A binder for Prefoldin subunit 1 faces a mixed chemical problem at this site: an exposed strand offers backbone hydrogen bonds, while the surrounding strand, loop and helix surfaces interleave greasy side chains with charged ones.

Target sequence: MAAPVDLALKKAFTELQAKVIDTQQKVKLADIQIEQLDRTKKHAHLTDTEIMTLVDETNMYEGVGRMFILQSKEVIHNQLLEKQKIAEEKIKELEQKKSYLERSLKEAEDNIWEMLMARRAQ

The starting minibinder, 64 residues long: GDDDLPPTIKVRILRDPNGNVTIIVLWIRGKRREEVIIIFLENPSPEEIRERIQEAIEFLASLQ

Folding the sequences together gives this model.
């Protein structure tokens, strides 16, 4: 009876160590992706601000295939807003993924704590 | 053309997590922003980005 409990605890602890490493790597990747998205969002916002301060005689062009087509300030403004919105939505999704990973790790740690406490009660 | 002052060209590259890239090329003379090009690219190679920037610069130069 003690030998099976010791083996189960040893296996659980080994699996937790692997889960910690895997979770840390996934969280780190998510953090890198969030930083890239935040930079993209800030750059799109700054560009939109600069475009919205341009005087009306400024010519604005959009590259479509191999051609450059005259475009309105309003069309380009809306395209930059959409880029910011998409980046913000992806950041929120990544933050939720991080939250899930951290919670899953805590649950694994709690399970090992419960096994330890049950062993002490014996 | 006849302007003794060289223009300033600024290039901004914006990336999203899907690999899409927005290129913004600003042609500036003095304090004025004379022309702006924006290019939206889906998952471009680095070579494609360089080529599209060069094409944008050449287009802006042709307008002078």
């Amino acid at each position: 009876m003690a030998a099976p409990v010791d083996l189960a605890l040893k296996k659980a602890f080994t699996e937790l160590q692997a889960k910690v490493i895997d979770t840390q790597q996934k969280v780190k990747l998510a953090d890198i992706q969030i930083e890239q998205l935040d930079r993209t969002k800030k750059h799109a916002h700054l560009t939109d601000t600069e475009i919205m301060t341009l005087v009306d005689e400024t010519n604005m062009y959009e590259g479509v295939g191999r051609m450059f087509i005259l475009q309105s300030k309003e069309v380009i403004h809306n395209q930059l807003l959409e880029k910011q919105k998409i980046a913000e939505e992806k950041i929120k999704e990544l933050e939720q993924k991080k939250s899930y990973l951290e919670r899953s790790l805590k649950e694994a740690e709690d399970n090992i704590w419960e096994m330890l406490m049950a062993r002490r009660a014996q | 053309g006849d302007d003794d002052l060289p223009p300033t060209i600024k290039v901004r590259i914006l990336r999203d997590p899907n690999g899409n890239v927005t290129i913004i090329v600003l042609w500036i003379r003095g304090k004025r922003r004379e022309e702006v090009i924006i290019i939206f690219l889906e998952n471009p190679s680095p070579e494609e980005i360089r080529e599209r920037i060069q094409e944008a610069i050449e287009f802006l130069a042709s307008l002078q």

All structures and binding outcomes here come from a structure prediction model, and none is measured.

In the starting design, the binder's third strand pairs with the target strand from N59 to G63. Its first and second strands face the target helix bearing H43, T47 and E50, and its own helix covers target Y61 and F68. Each mutant is made from, and compared with, the reference, meaning the best design so far.

The first mutant changes E to F at position 55, in the binder helix, where glutamate only grazes target F68. It scores level with the reference and is set aside. F55 lies against target R66 and binder R52 gains contacts with target G63 and G65, but binder I39 leaves F68, so the changes may cancel.

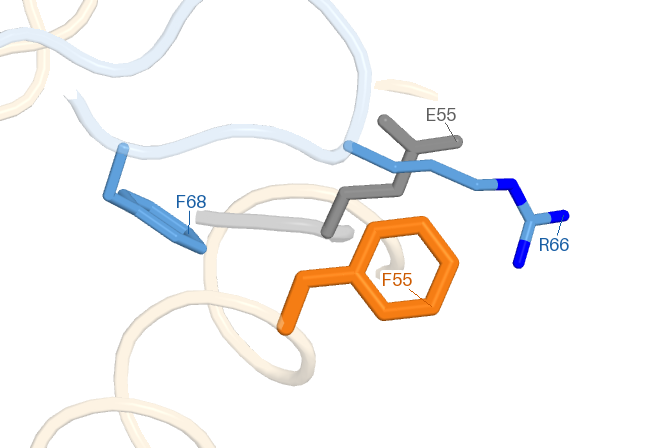
E to F at position 55, with the old side chain gray, the new one orange, and target R66 and F68 blue. In every panel, a dashed line is a polar contact in that particular model; the discussion ignores those that don't recur across predictions.

R to F at position 32 replaces a loop arginine that forms a salt bridge with target E57. The prediction hardly moves, and the reference stands. F32 finds no lasting partner, which suggests that this bridge contributes little.

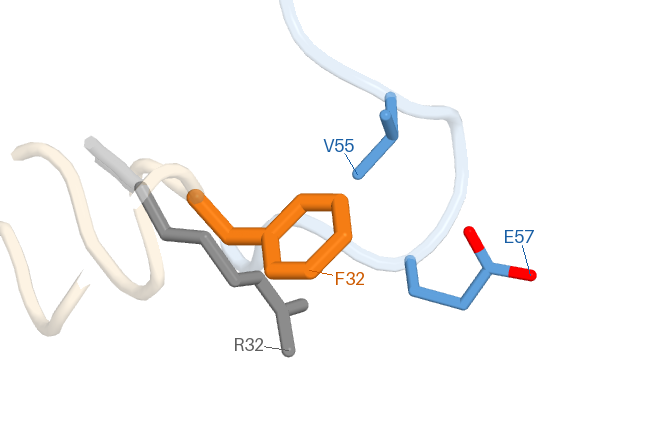
R to F at position 32, near target V55 and E57.

One mutant combines R to K at position 12, E to M at position 35 and I to H at position 38. On the first strand, R12 pairs with target E50. On the third, E35 skims target T58, N59 and Y61, while I38 makes backbone hydrogen bonds with Y61 and G63 and rests against E62 and I76. The mutant underperforms in silico and is dropped. No reliable bound arrangement emerges. A polar histidine may suit the I76 surface poorly, but no substitution can be blamed individually.

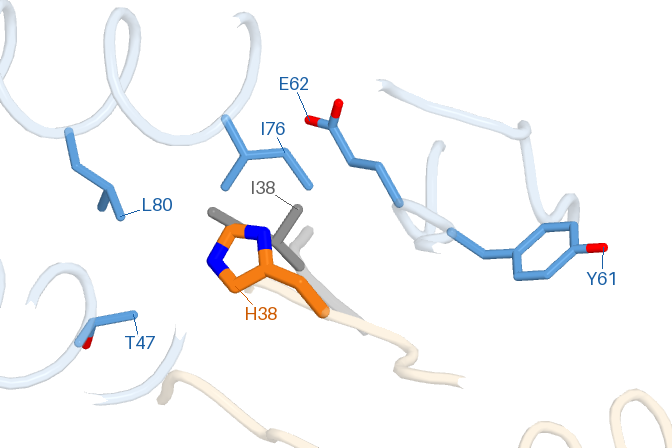
I to H at position 38, among target T47, Y61, E62, I76 and L80.

E to Y at position 34 alters a third-strand residue whose backbone pairs with target N59. The result is a computed tie, so glutamate stays. Y34 leans on target L54, V55 and T58 while binder R33 loses its hold on L54 and T58, apparently an even trade.

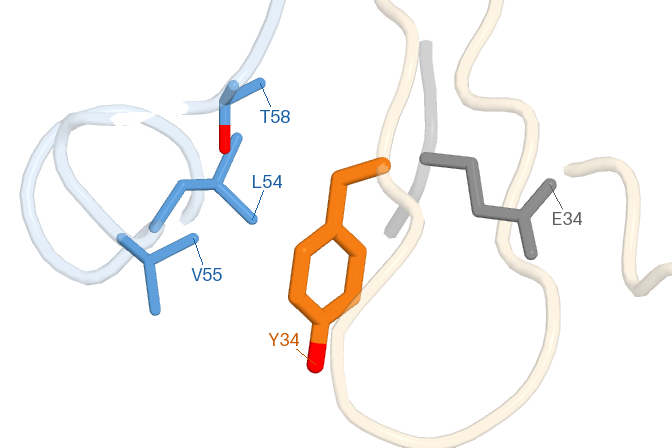
E to Y at position 34, beside target L54, V55 and T58.

R to P at position 33 removes a loop arginine that forms a salt bridge with target E50, touches L54 and hydrogen-bonds through its backbone to T58. This is a predicted gain, and the mutant becomes the reference. P33 keeps the L54 and T58 contacts and adds none. Proline restricts backbone rotation, so it may hold the loop in a shape suited to the adjoining strand pairing.

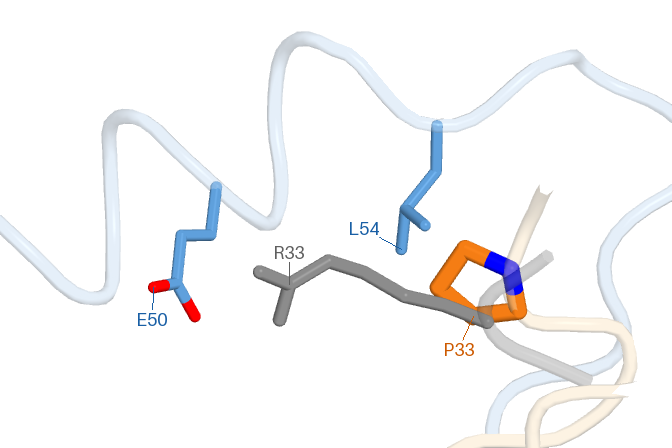
R to P at position 33, with target E50 and L54.

V to A at position 36 shortens a third-strand residue that touches target M60 and pairs with the backbone of N59 and Y61. The mutant scores above the reference and replaces it, carrying P33 along. A36 preserves those contacts; elsewhere, binder R12 settles against target E50 and binder I37 leaves Y61. A smaller side chain may let the paired strands sit more comfortably.

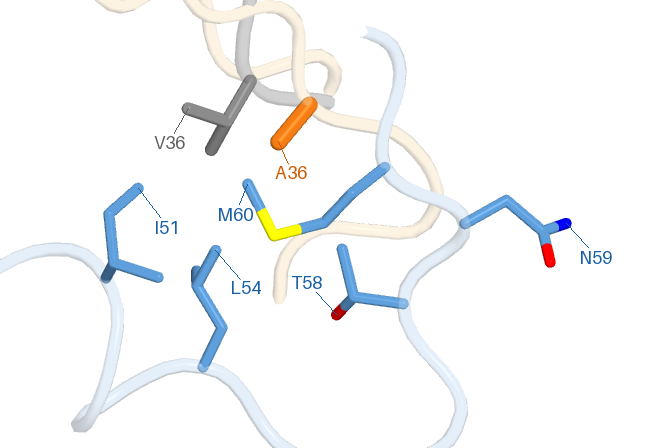
V to A at position 36, among target I51, L54, T58, N59 and M60.

L to I at position 14 moves the branch point of a first-strand residue that touches target H43 and T47 and hydrogen-bonds to H43 through its backbone. Neither gain nor loss is predicted, and leucine stays. I14 meets the same residues without the hydrogen bond, apparently serving about as well.

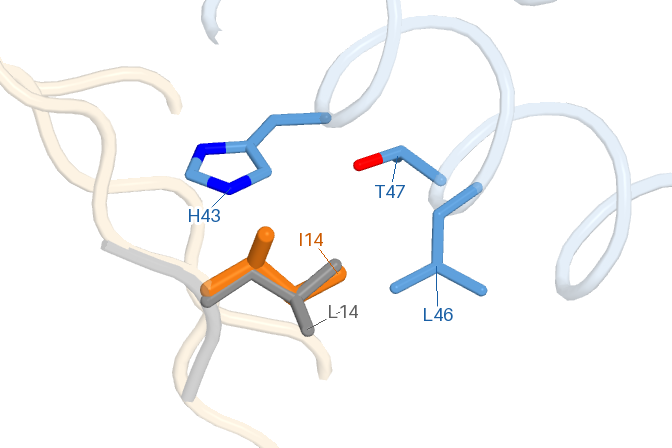
L to I at position 14, facing target H43, L46 and T47.

I to V at position 37 trims a third-strand side chain lying on target F68. The mutant matches the reference in silico and is not kept. V37 still reaches F68, so the extra carbon seems dispensable.

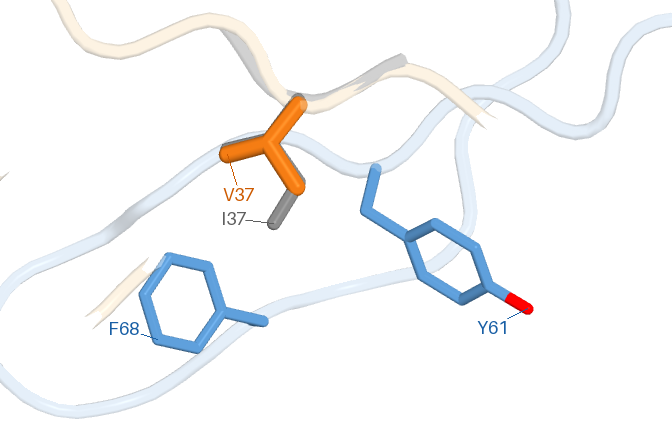
I to V at position 37, beside target Y61 and F68.

L to F at position 14 puts a ring where leucine meets target H43 and T47. It scores about the same, leaving the reference in place. F14 retains only T47, while binder F40 picks up target K83. The added bulk seems to buy no wider grip on the helix.

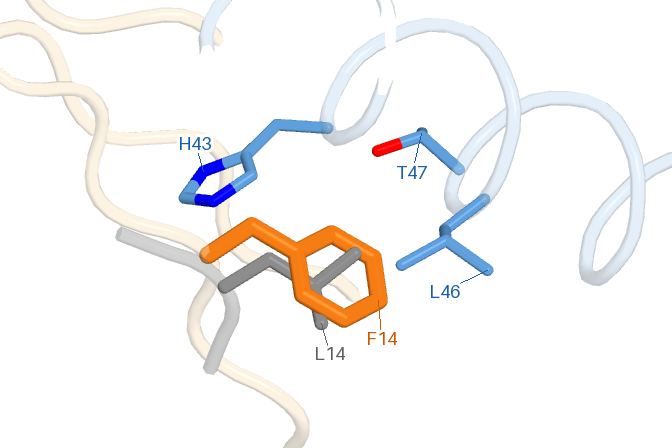
L to F at position 14, facing target H43, L46 and T47.

E to Q at position 34 removes the charge from the residue paired with target N59. The computed outcome is flat, and the reference holds. Q34 keeps the backbone hydrogen bond, consistent with charge mattering little here.

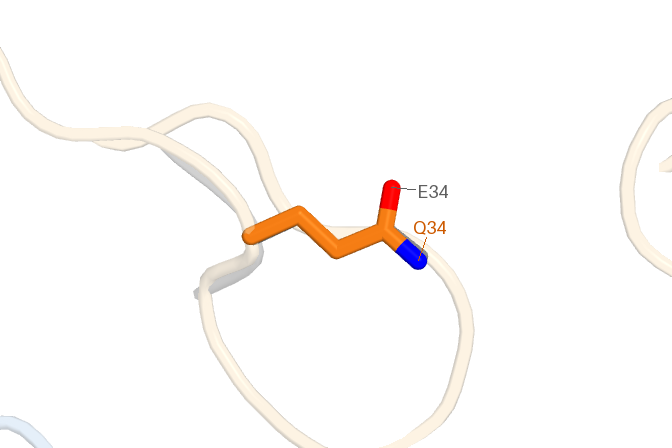
E to Q at position 34, with no target residue near enough to draw.

I to V at position 39 shortens another third-strand contact with target F68. No clear change is predicted, so isoleucine remains. V39 only brushes target G63 and F68, suggesting that this contact can loosen at little cost.

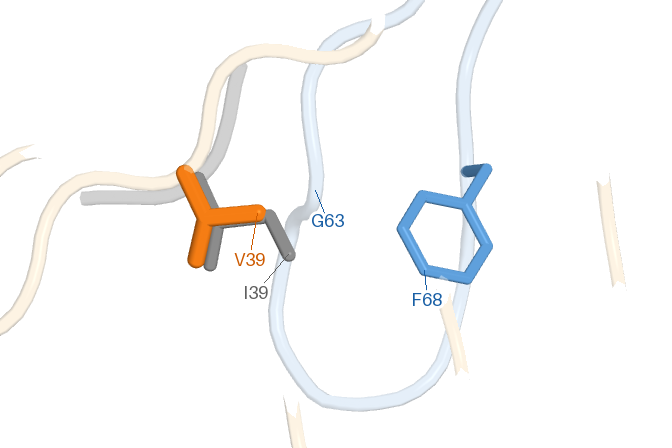
I to V at position 39, near target G63 and F68.

The next mutant carries L to P at position 14, I to S at position 24 and F to W at position 59. L14 meets target H43 and T47, second-strand I24 touches E50, and helical F59 covers Y61 and F68. A predicted loss follows, and the mutant is discarded. P14 keeps only H43, S24 has no stable partner, and W59 still covers both target rings. Proline lacks a backbone NH and could disturb the first strand, though its effect is not isolated.

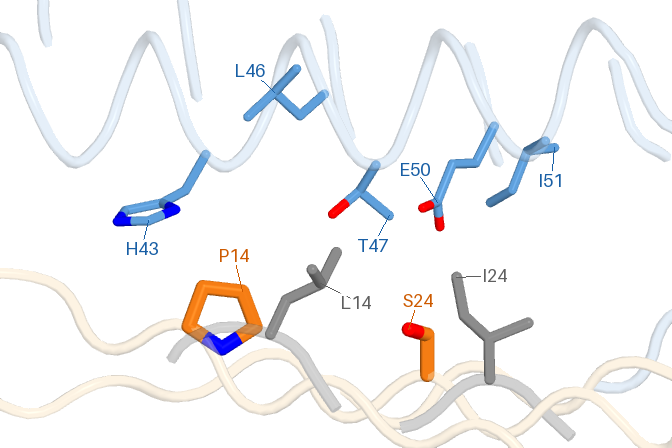
L to P at position 14 and I to S at position 24, with target H43, L46, T47, E50 and I51.

E to Y at position 35 changes a third-strand residue resting on target Y61. It scores alongside the reference, which is retained. Y35 touches target N59 as well as Y61, and binder L26 reaches target L54, but binder F40 leaves E62. The added contacts evidently bring no net advantage.

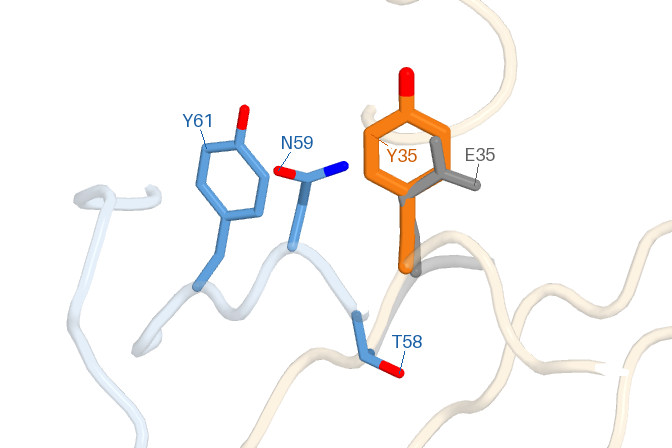
E to Y at position 35, beside target T58, N59 and Y61.

E to I at position 55 replaces a glutamate that now forms a salt bridge with target R66 and touches F68. The prediction is essentially unchanged, as is the reference. I55 lies against both residues, and binder R52 no longer crowds the like-charged R66, which may offset the lost bridge.

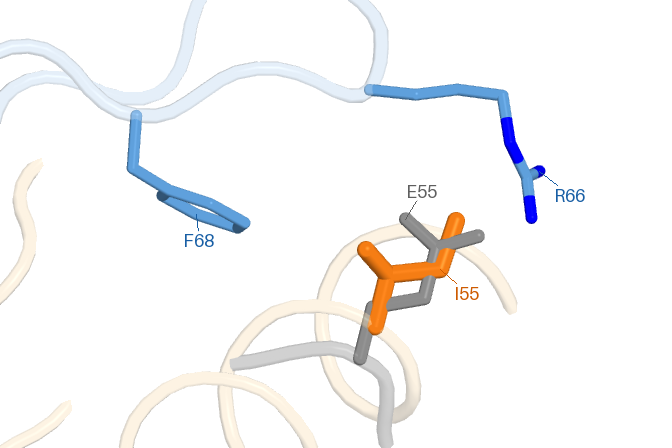
E to I at position 55, with target R66 and F68.

Another mutant joins L to I at position 14, R to K at position 32 and I to V at position 37. Beforehand, L14 contacts target H43 and T47, R32 lies on V55, and I37 on F68. It outperforms the reference in silico, and all three substitutions are carried forward. I14 spans target H43, L46, T47 and E50, K32 scarcely reaches V55, and V37 keeps F68. Binder D16 gains a hydrogen bond to target H43, and binder N18 meets R39. A closer fit along the target helix is a plausible cause. However, I14 and V37 each make no difference alone and K32 is untested alone, so the credit belongs to the combination.

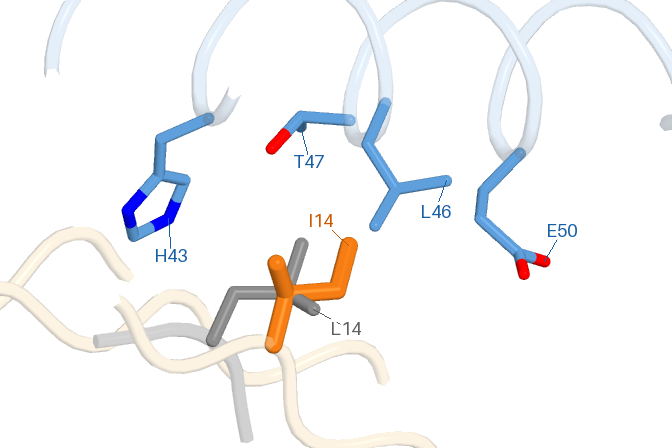
L to I at position 14, against target H43, L46, T47 and E50.

I to Y at position 14 comes with I to T at position 39 and F to I at position 59. I14 lies along target H43, L46, T47 and E50, I39 touches F68, and F59 covers Y61 and F68. The mutant scores far below the reference and is rejected. Y14 touches only E50, hydrogen-bonding to it, and binder D16 loses its bond to H43. T39 leaves F68, and I59 gives up Y61. Thinning the packing on both target surfaces at once probably explains the loss, though the individual shares are unknown.

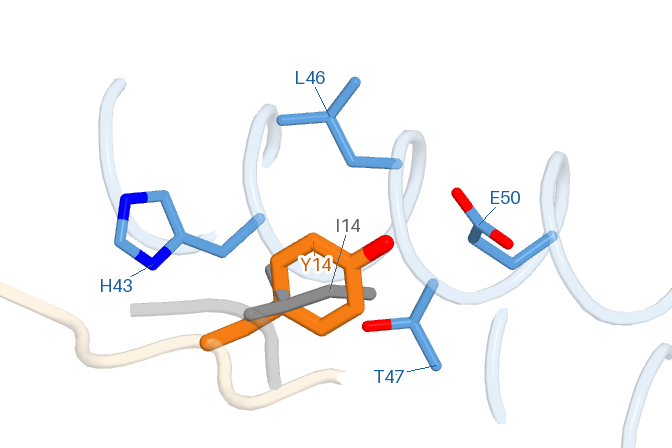
I to Y at position 14, against target H43, L46, T47 and E50.

The best design overall carries I14, K32, P33, A36 and V37. It scores far above the start, with a confidently predicted interface.

Its sequence: GDDDLPPTIKVRIIRDPNGNVTIIVLWIRGKKPEEAVIIFLENPSPEEIRERIQEAIEFLASLQ

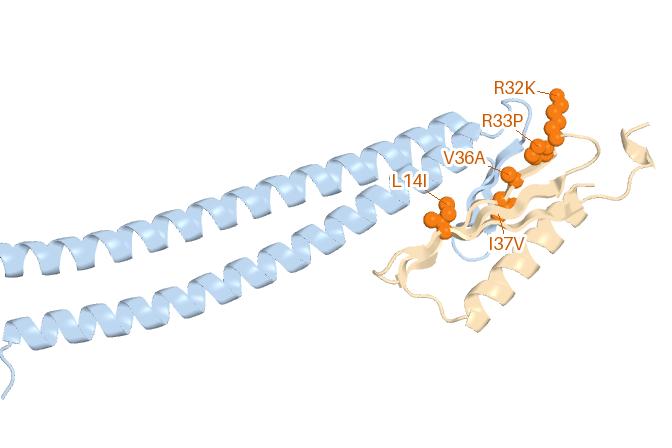
The whole final complex, with the target pale blue, the binder pale orange, and side chains that differ from the start as orange spheres.

The predictions favor a binder strand whose backbone at positions 34, 36 and 38 pairs with target N59, Y61 and G63, with proline in the preceding loop at 33 and a small alanine at 36. Nonpolar side chains flank this pairing: binder I38 and F40 reach target I76 and L80, while binder V37, I39, A56, F59 and L63 cover the patch formed by target Y61 and F68. Along the target helix, the favored design sets a branched hydrophobic residue at 14, with binder D16 and T22 hydrogen-bonding to H43 and binder R12 pairing with E50.

Adding aromatic bulk or removing charge at binder positions 32, 34, 35 and 55 brings no predicted benefit. The combinations to avoid put polar residues at 24, 38 or 39, proline or tyrosine at 14, or a smaller nonaromatic residue at 59, although each of these is seen only alongside other substitutions.